Scientist: The target is a hydroxyacylglutathione hydrolase family protein from Bacillota: MMEINPVKAFSDNYIWVMEEGAEAVIVDPGEAGDVLAYLDKKALNLTAILLTHKHDDHIGGVRKILEKYPETPIFGPVETTDLATQVVKEGDTFNLFGKEVKVFKTAGHTEEHISFLIEDVLFSGDALFSGGCGRVFTGDYQAQYDALQKFNQL

The starting minibinder has 67 residues: QLPRRLIVIIKDGKLRVQYYMPKYPGSDEDEKREVELTRKEVEGLTYYEISKLIGEKMSKAEAERLQ

Folding the sequences together gives this model.
């Protein structure tokens, strides 16, 4: 059974760890130290990293994590191509834990921001967050509308 | 201070928004909390507007917990 656990990062932030059996997938690791300690403590094998967008507080830990796990697949949007081993875009699918992951373009905060849906769980990065303080930098309101329609049909 | 990162569960036309807070101010124990948005509440809204609504619901829920 897949679980999602938080790892504290920075004073007011969390890195999500998806776990099933001894396998783990991390989402937007903005830093490395506490997530590496978490993986070691629980004897988890890192099998993928998911990136929603290019901002440093979502990608900043990736290179240090790769020092320990150098062959980890990294799924991310085109704006993260310097890190992503698997560049993904709207409509793409792939598998984690034998489950389908769907990719949605959720541009607004950044131009190529994406979200990942696995089962009924959406990892939305900064497309949906508590403050409403993300800025729409792109003006791509049609992509925003299309992604929202997909959320509403689930 | 409200956390920025959320877990969003999309099921039965509703958004269940889960987040973590210190159990009480100053605690180093965190606990999971949740607010819900219905289809009617999000229909026709942009992501930005939905994020603001999430923040409003979280703020209200946290204020009520301190009573």
């Amino acid at each position: 059974m897949m679980e999602i656990n938080p790892v504290k990062a920075f004073s007011d932030n969390y890195i999500w760890v998806m776990e099933e059996g001894a396998e783990a997938v991390i989402v937007d690791p903005g830093e490395a130290g506490d997530v590496l300690a978490y993986l070691d403590k629980k004897a988890l094998n890192l099998t993928a990293i998911l990136l929603t967008h290019k901002h440093d507080d979502h990608i900043g830990g990736v290179r240090k994590i790769l020092e320990k796990y150098p062959e980890t697949p990294i799924f991310g949007p085109v704006e993260t191509t310097d890190l992503a081993t698997q560049v993904v875009k709207e409509g793409d699918t792939f598998n984690l834990f034998g489950k389908e992951v769907k990719v949605f373009k959720t541009a607004g905060h950044t131009e190529e921001h994406i979200s990942f849906l696995i089962e009924d769980v959406l990892f939305s990065g900064d497309a949906l967050f508590s403050g409403g303080c993300g800025r729409v930098f792109t003006g791509d309101y049609q992509a925003q509308y299309d992604a929202l329609q997909k959320f509403n049909q689930l | 201070q409200l956390p920025r990162r959320l877990i969003v569960i999309i099921k039965d036309g509703k958004l269940r928004v889960q987040y973590y807070m210190p159990k009480y101010p100053g605690s180093d124990e965190d606990e999971k909390r949740e607010v819900e948005l219905t289809r009617k509440e999000v229909e026709g809204l942009t992501y930005y507007e939905i994020s603001k609504l999430i923040g409003e619901k979280m703020s209200k829920a946290e204020a009520e917990r301190l009573q």

Where does it sit?

Colleague: Its first strand pairs with the target's backbone at Asp120 and Leu122. Binder Ile7 and Tyr20 cover target Trp16, while the binder's helix lies against target Leu128 and Leu148. All structures and binding effects here are computed, not measured.

Scientist: What does R39K do in the first round?

Colleague: Expected binding is about the same, so the start remains the running best. Lysine, also long and positive, keeps this loop's hydrogen bond to the backbone of target Asn152.

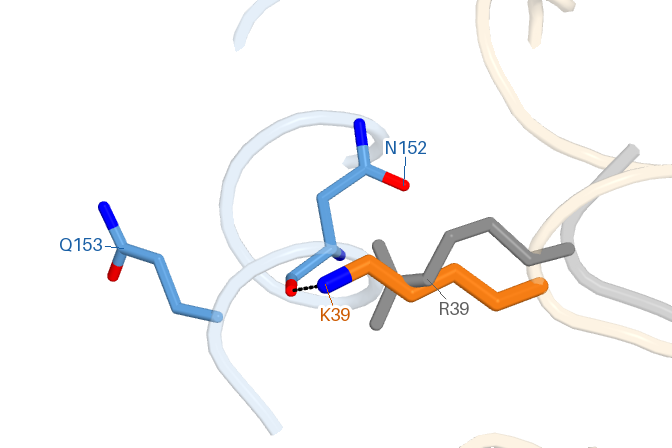
R39K beside target Asn152 and Gln153, with the old side chain gray, the new one orange and target residues blue. Only one of the repeated predictions is pictured each time, with dashes for its possible hydrogen bonds; the discussion ignores those that don't recur across predictions.

Scientist: And R5N+V8I+L15W?

Colleague: That is expected to be a stronger binder and becomes the running best. On the binder's strands, Ile8 and Trp15 reach target Leu128, and the tryptophan also meets target Phe151 and Asn152. Binder Asn5 keeps hydrogen bonds to target Asn13 and Tyr14. Added nonpolar burial may help, though no replacement can be credited alone.

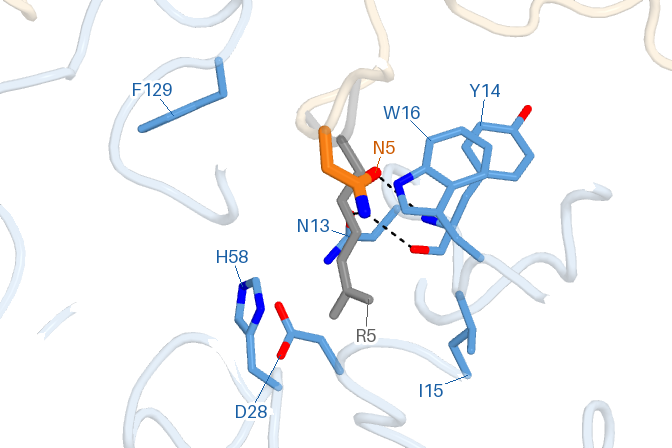
R5N among target Asn13, Tyr14 and Trp16.

Scientist: What about I10R on that design?

Colleague: A weaker binder is expected. Arginine adds hydrogen bonds to the target's backbone, but placing a charge beside target Phe151 and Leu154 may cost more than they return.

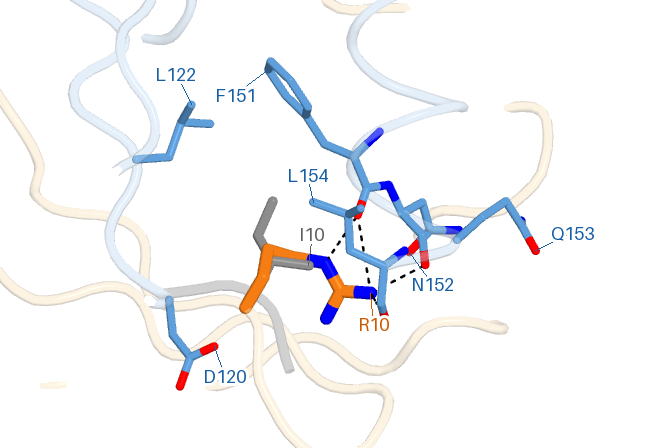
I10R near target Phe151, Asn152 and Leu154.

Scientist: How does Q1Y+I7F+I8N+T46Y fare?

Colleague: It is expected to bind far more weakly. Binder position 7 leaves target Ile4 and Trp16, and position 8 loses its backbone pairing with target Leu122, suggesting that the strand peels away.

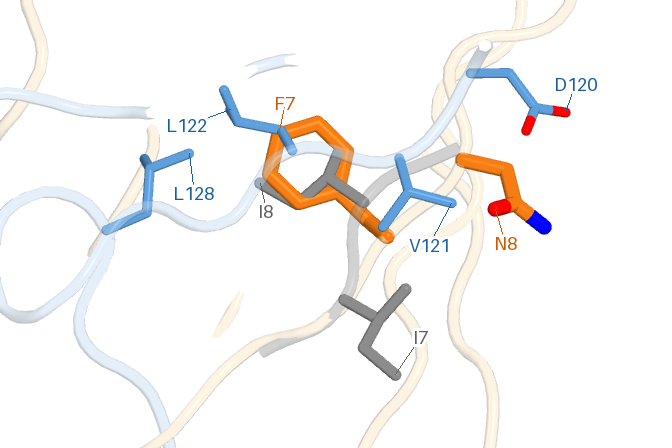
I7F+I8N near target Val121 and Leu122, with the old binder laid onto the new pose.

Scientist: And P3S+T46V+M58A?

Colleague: The prediction is a much weaker binder. The pose shifts, and both loop position 3 and helix position 58 let go of target Ser130.

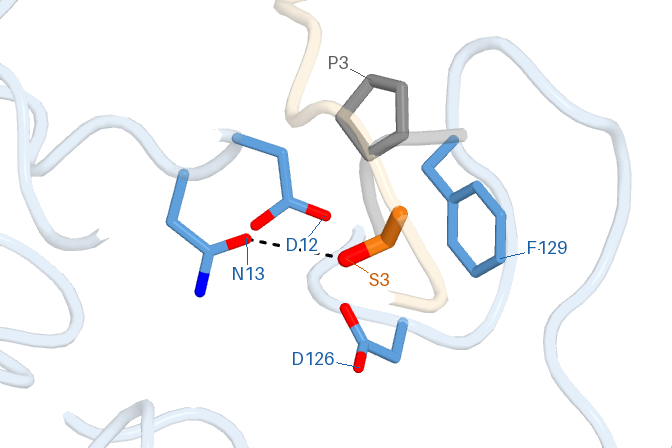
P3S near target Asp12 and Phe129, with the old binder laid onto the new pose.

Scientist: What happens with I54R?

Colleague: Far weaker binding is expected. The helix's isoleucine rests against target Ser130, and a long, charged replacement may not fit there. The variant cannot be placed reliably, so that remains a guess.

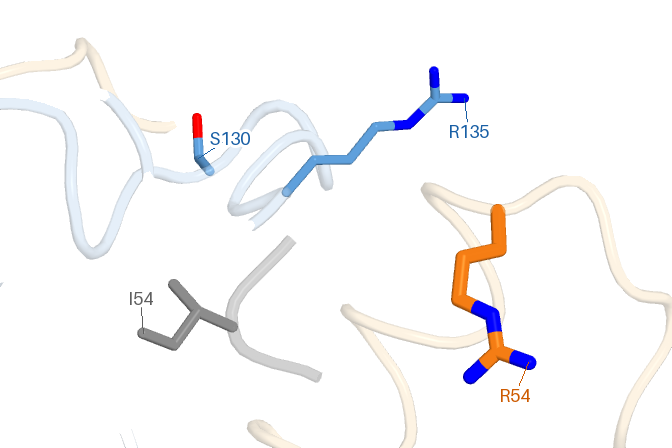
I54R near target Ser130 and Arg135, with the variant laid onto the earlier pose.

Scientist: How about I9R+I10A+Y20M+K52T?

Colleague: This is expected to be a much weaker binder. Binder Ala10 keeps the strand pairing but no longer reaches target Phe151. Binder Met20 touches the same residues as the tyrosine, though it may match target Tyr14 and Trp16 less well than a ring does.

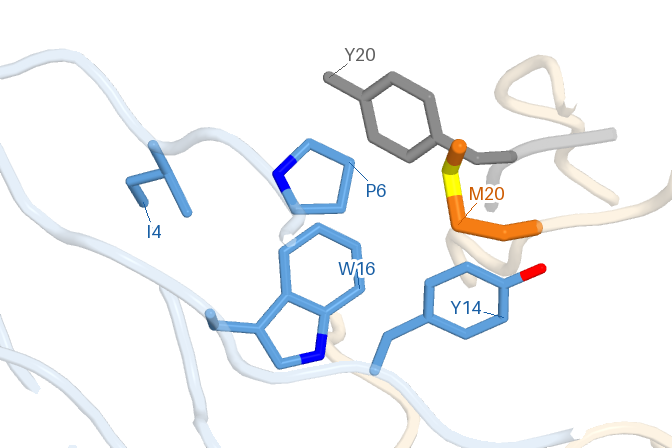
Y20M against target Pro6, Tyr14 and Trp16.

Scientist: And R39I+T46F+I54V?

Colleague: Predicted binding weakens. Binder Ile39 still touches target Asn152 but loses the arginine's hydrogen bonds, while the smaller binder Val54 falls short of target Ser130. Either loss could matter.

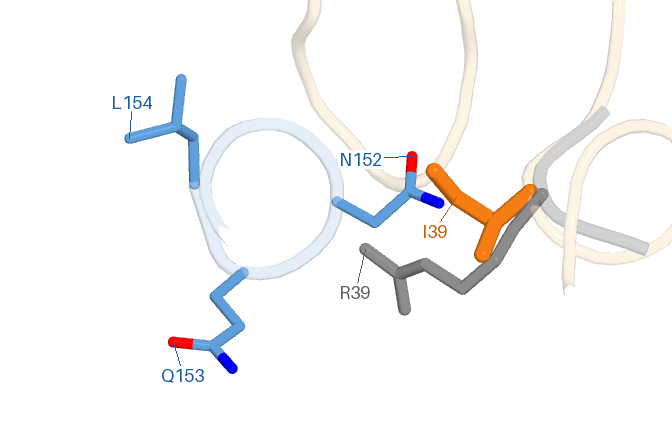
R39I beside target Asn152 and Leu154.

Scientist: What comes of L6M+I10N+R39S+S51Y?

Colleague: A far weaker binder is expected. The pose moves, and binder position 6 leaves target Phe129 and Ser130. In the helix, Tyr51 lies against target Phe129 without serine's hydrogen bond to its backbone, and the extra bulk may contribute to the shift.

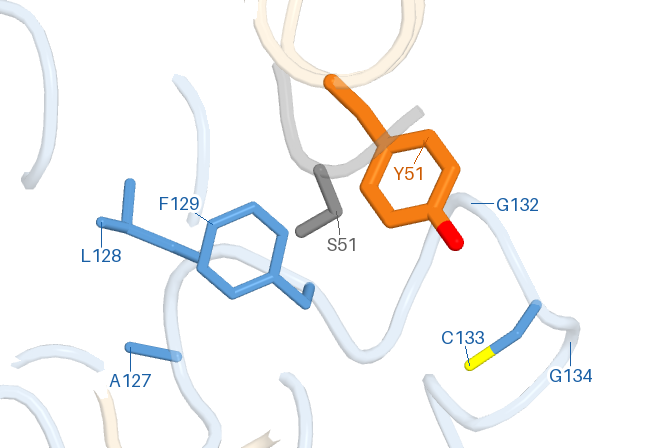
S51Y beside target Phe129 and Gly132.

Scientist: And I9D+K11V+R39H?

Colleague: It is predicted to bind much more weakly. Binder His39 still bonds to target Asn152, but strand positions 9 and 11 lose touch with target Asp120. Adding an acid and removing a lysine near that aspartate plausibly creates repulsion.

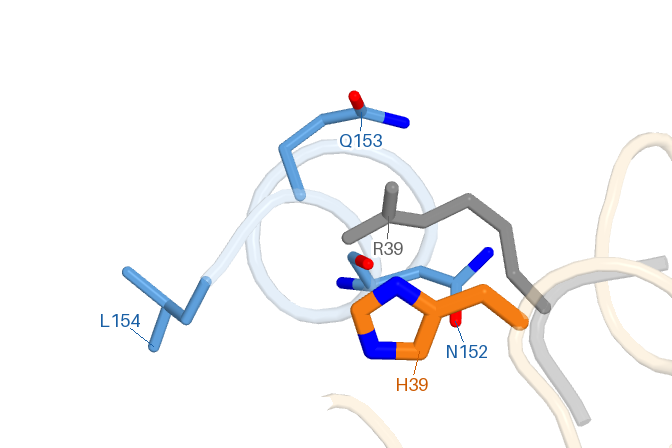
R39H near target Asn152 and Leu154.

Scientist: What does I8Q+I10N+Y47F+I50M give?

Colleague: Expected binding is far weaker. The helix replacements keep contact with target Leu128 and Leu148, but both strand positions lose their backbone pairing. Their nonpolar side chains probably help hold the strand where those bonds can form.

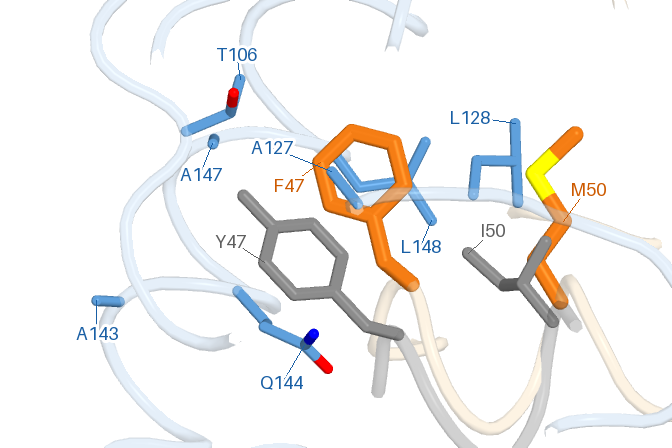
Y47F+I50M near target Leu128, Gln144 and Leu148.

Scientist: And S51N alone?

Colleague: No real change in binding is expected, so it is not kept. Asparagine preserves the hydrogen bond to target Phe129 and adds one to target Ala127, perhaps offset by binder Tyr47 leaving target Leu128.

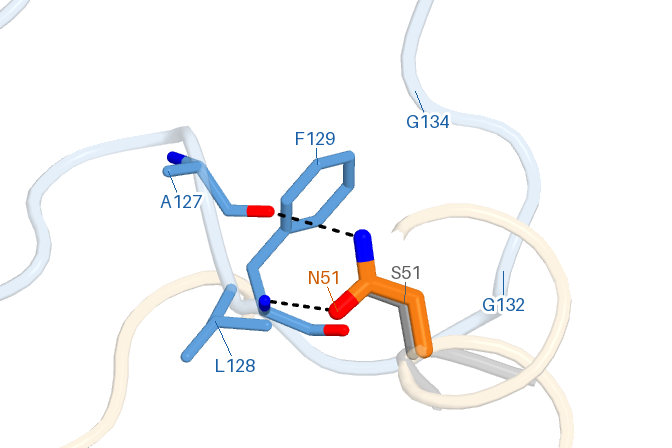
S51N beside target Ala127, Leu128 and Phe129.

Scientist: What about Q1F?

Colleague: That is expected to be a weaker binder. Neither residue at the binder's tip holds a steady contact with the target, so local contacts do not explain it.

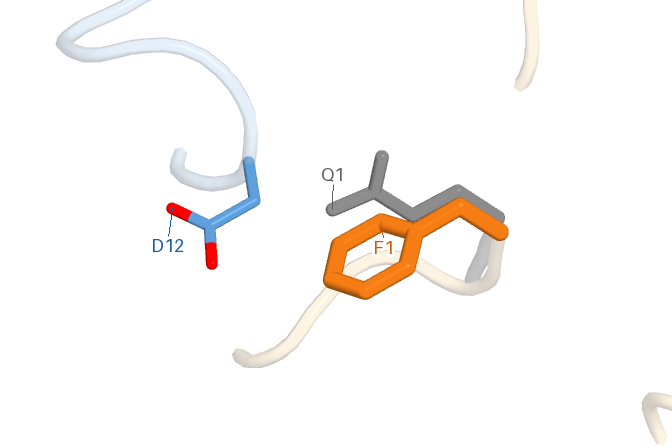
Q1F with target Asp12.

Scientist: How does L2D+R39L+L45F compare?

Colleague: It is weaker than the running best in the predictions. Binder positions 2 and 45 hardly engage the target before or after. Binder Leu39 gives up hydrogen bonds to target Asn152 and Leu154, which may contribute.

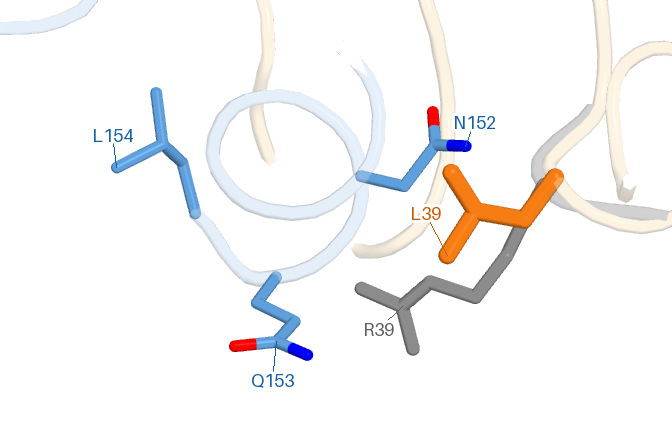
R39L beside target Asn152 and Leu154.

Scientist: And I7K+Y20L+T46S+Y47L?

Colleague: A much weaker binder is expected. Binder Lys7 brings a charge against nonpolar target Ile4 and Trp16, and binder Leu20 loses that tryptophan, so this patch is probably poorly covered. Binder Leu47 also reaches less of the target than tyrosine does.

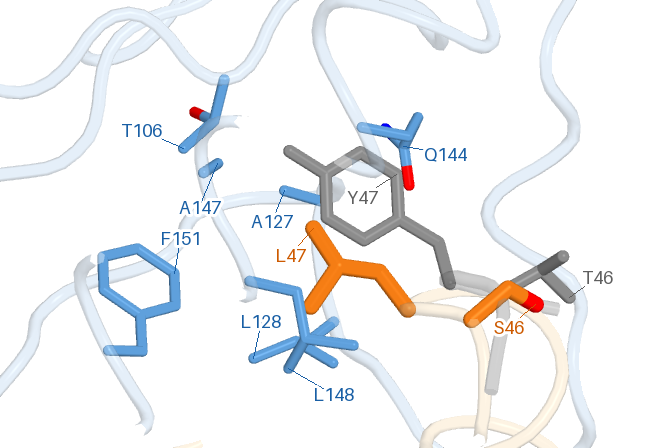
Y47L+T46S near target Leu128, Gln144 and Leu148.

Scientist: What does L6F do?

Colleague: It is expected to make a stronger binder, which becomes the running best. This loop position keeps target Phe129 and Ser130 and now reaches target Leu128 too. The broader ring likely covers that nonpolar surface more fully.

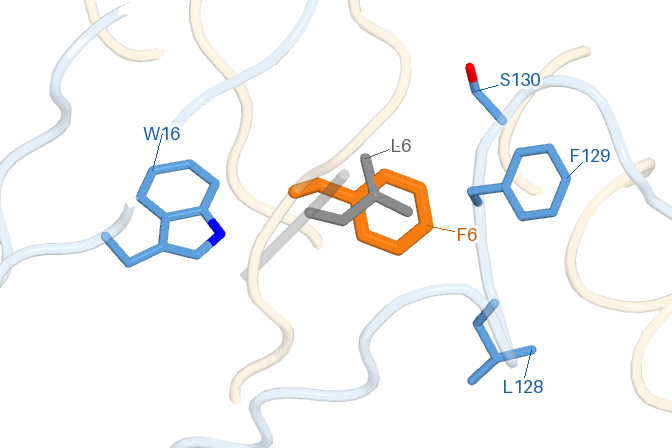
L6F against target Leu128, Phe129 and Ser130.

Scientist: And I10L+R39K+E43K+Y47A on top of that?

Colleague: Stronger binding is expected, and all four replacements are kept. Binder Leu10 holds the strand pairing and target Phe151, trading target Leu154 for Leu122. Binder Lys39 stays on target Asn152, which binder Lys43 only grazes. Binder Ala47 gives up target Leu128 and Leu148, while binder Trp15 moves onto the latter. Repacking may explain the gain, but individual contributions are unresolved.

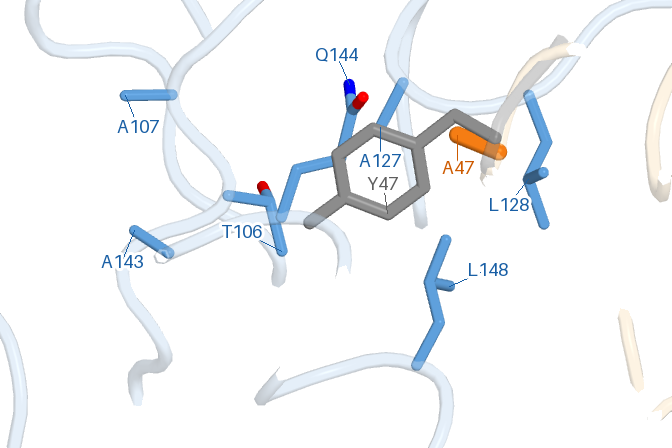
Y47A near target Leu128, Gln144 and Leu148.

Scientist: Which design is best overall?

Colleague: The one carrying R5N+L6F+V8I+I10L+L15W+R39K+E43K+Y47A, expected to be a far stronger binder than the start: QLPRNFIIILKDGKWRVQYYMPKYPGSDEDEKREVELTKKEVKGLTAYEISKLIGEKMSKAEAERLQ

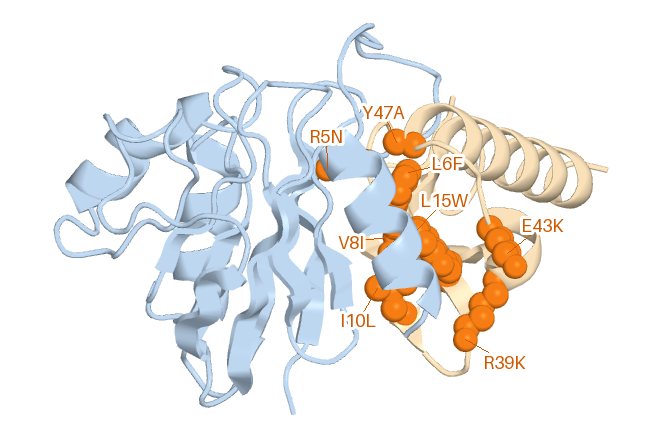
The final complex, with the target pale blue, the binder pale orange and side chains that differ from the start as orange spheres.

Scientist: So what does this target want from a binder?

Colleague: The predictions favor a strand paired with target Asp120 and Leu122, with aliphatic side chains at binder positions 7, 8 and 10. Around it they favor aromatics: binder Phe6 on target Leu128 and Phe129, binder Trp15 by target Phe151, and binder Tyr20 on target Trp16. Of these, only Phe6 has its benefit isolated.

They also favor arginine or lysine at binder position 39, beside target Asn152, and a small hydrogen-bonding residue at binder position 51. Position 47 need not be large in the final combination. They disfavor arginine at binder positions 10 and 54 and, judging from combined replacements, polar side chains at 7, 8 or 10 and an acid near target Asp120.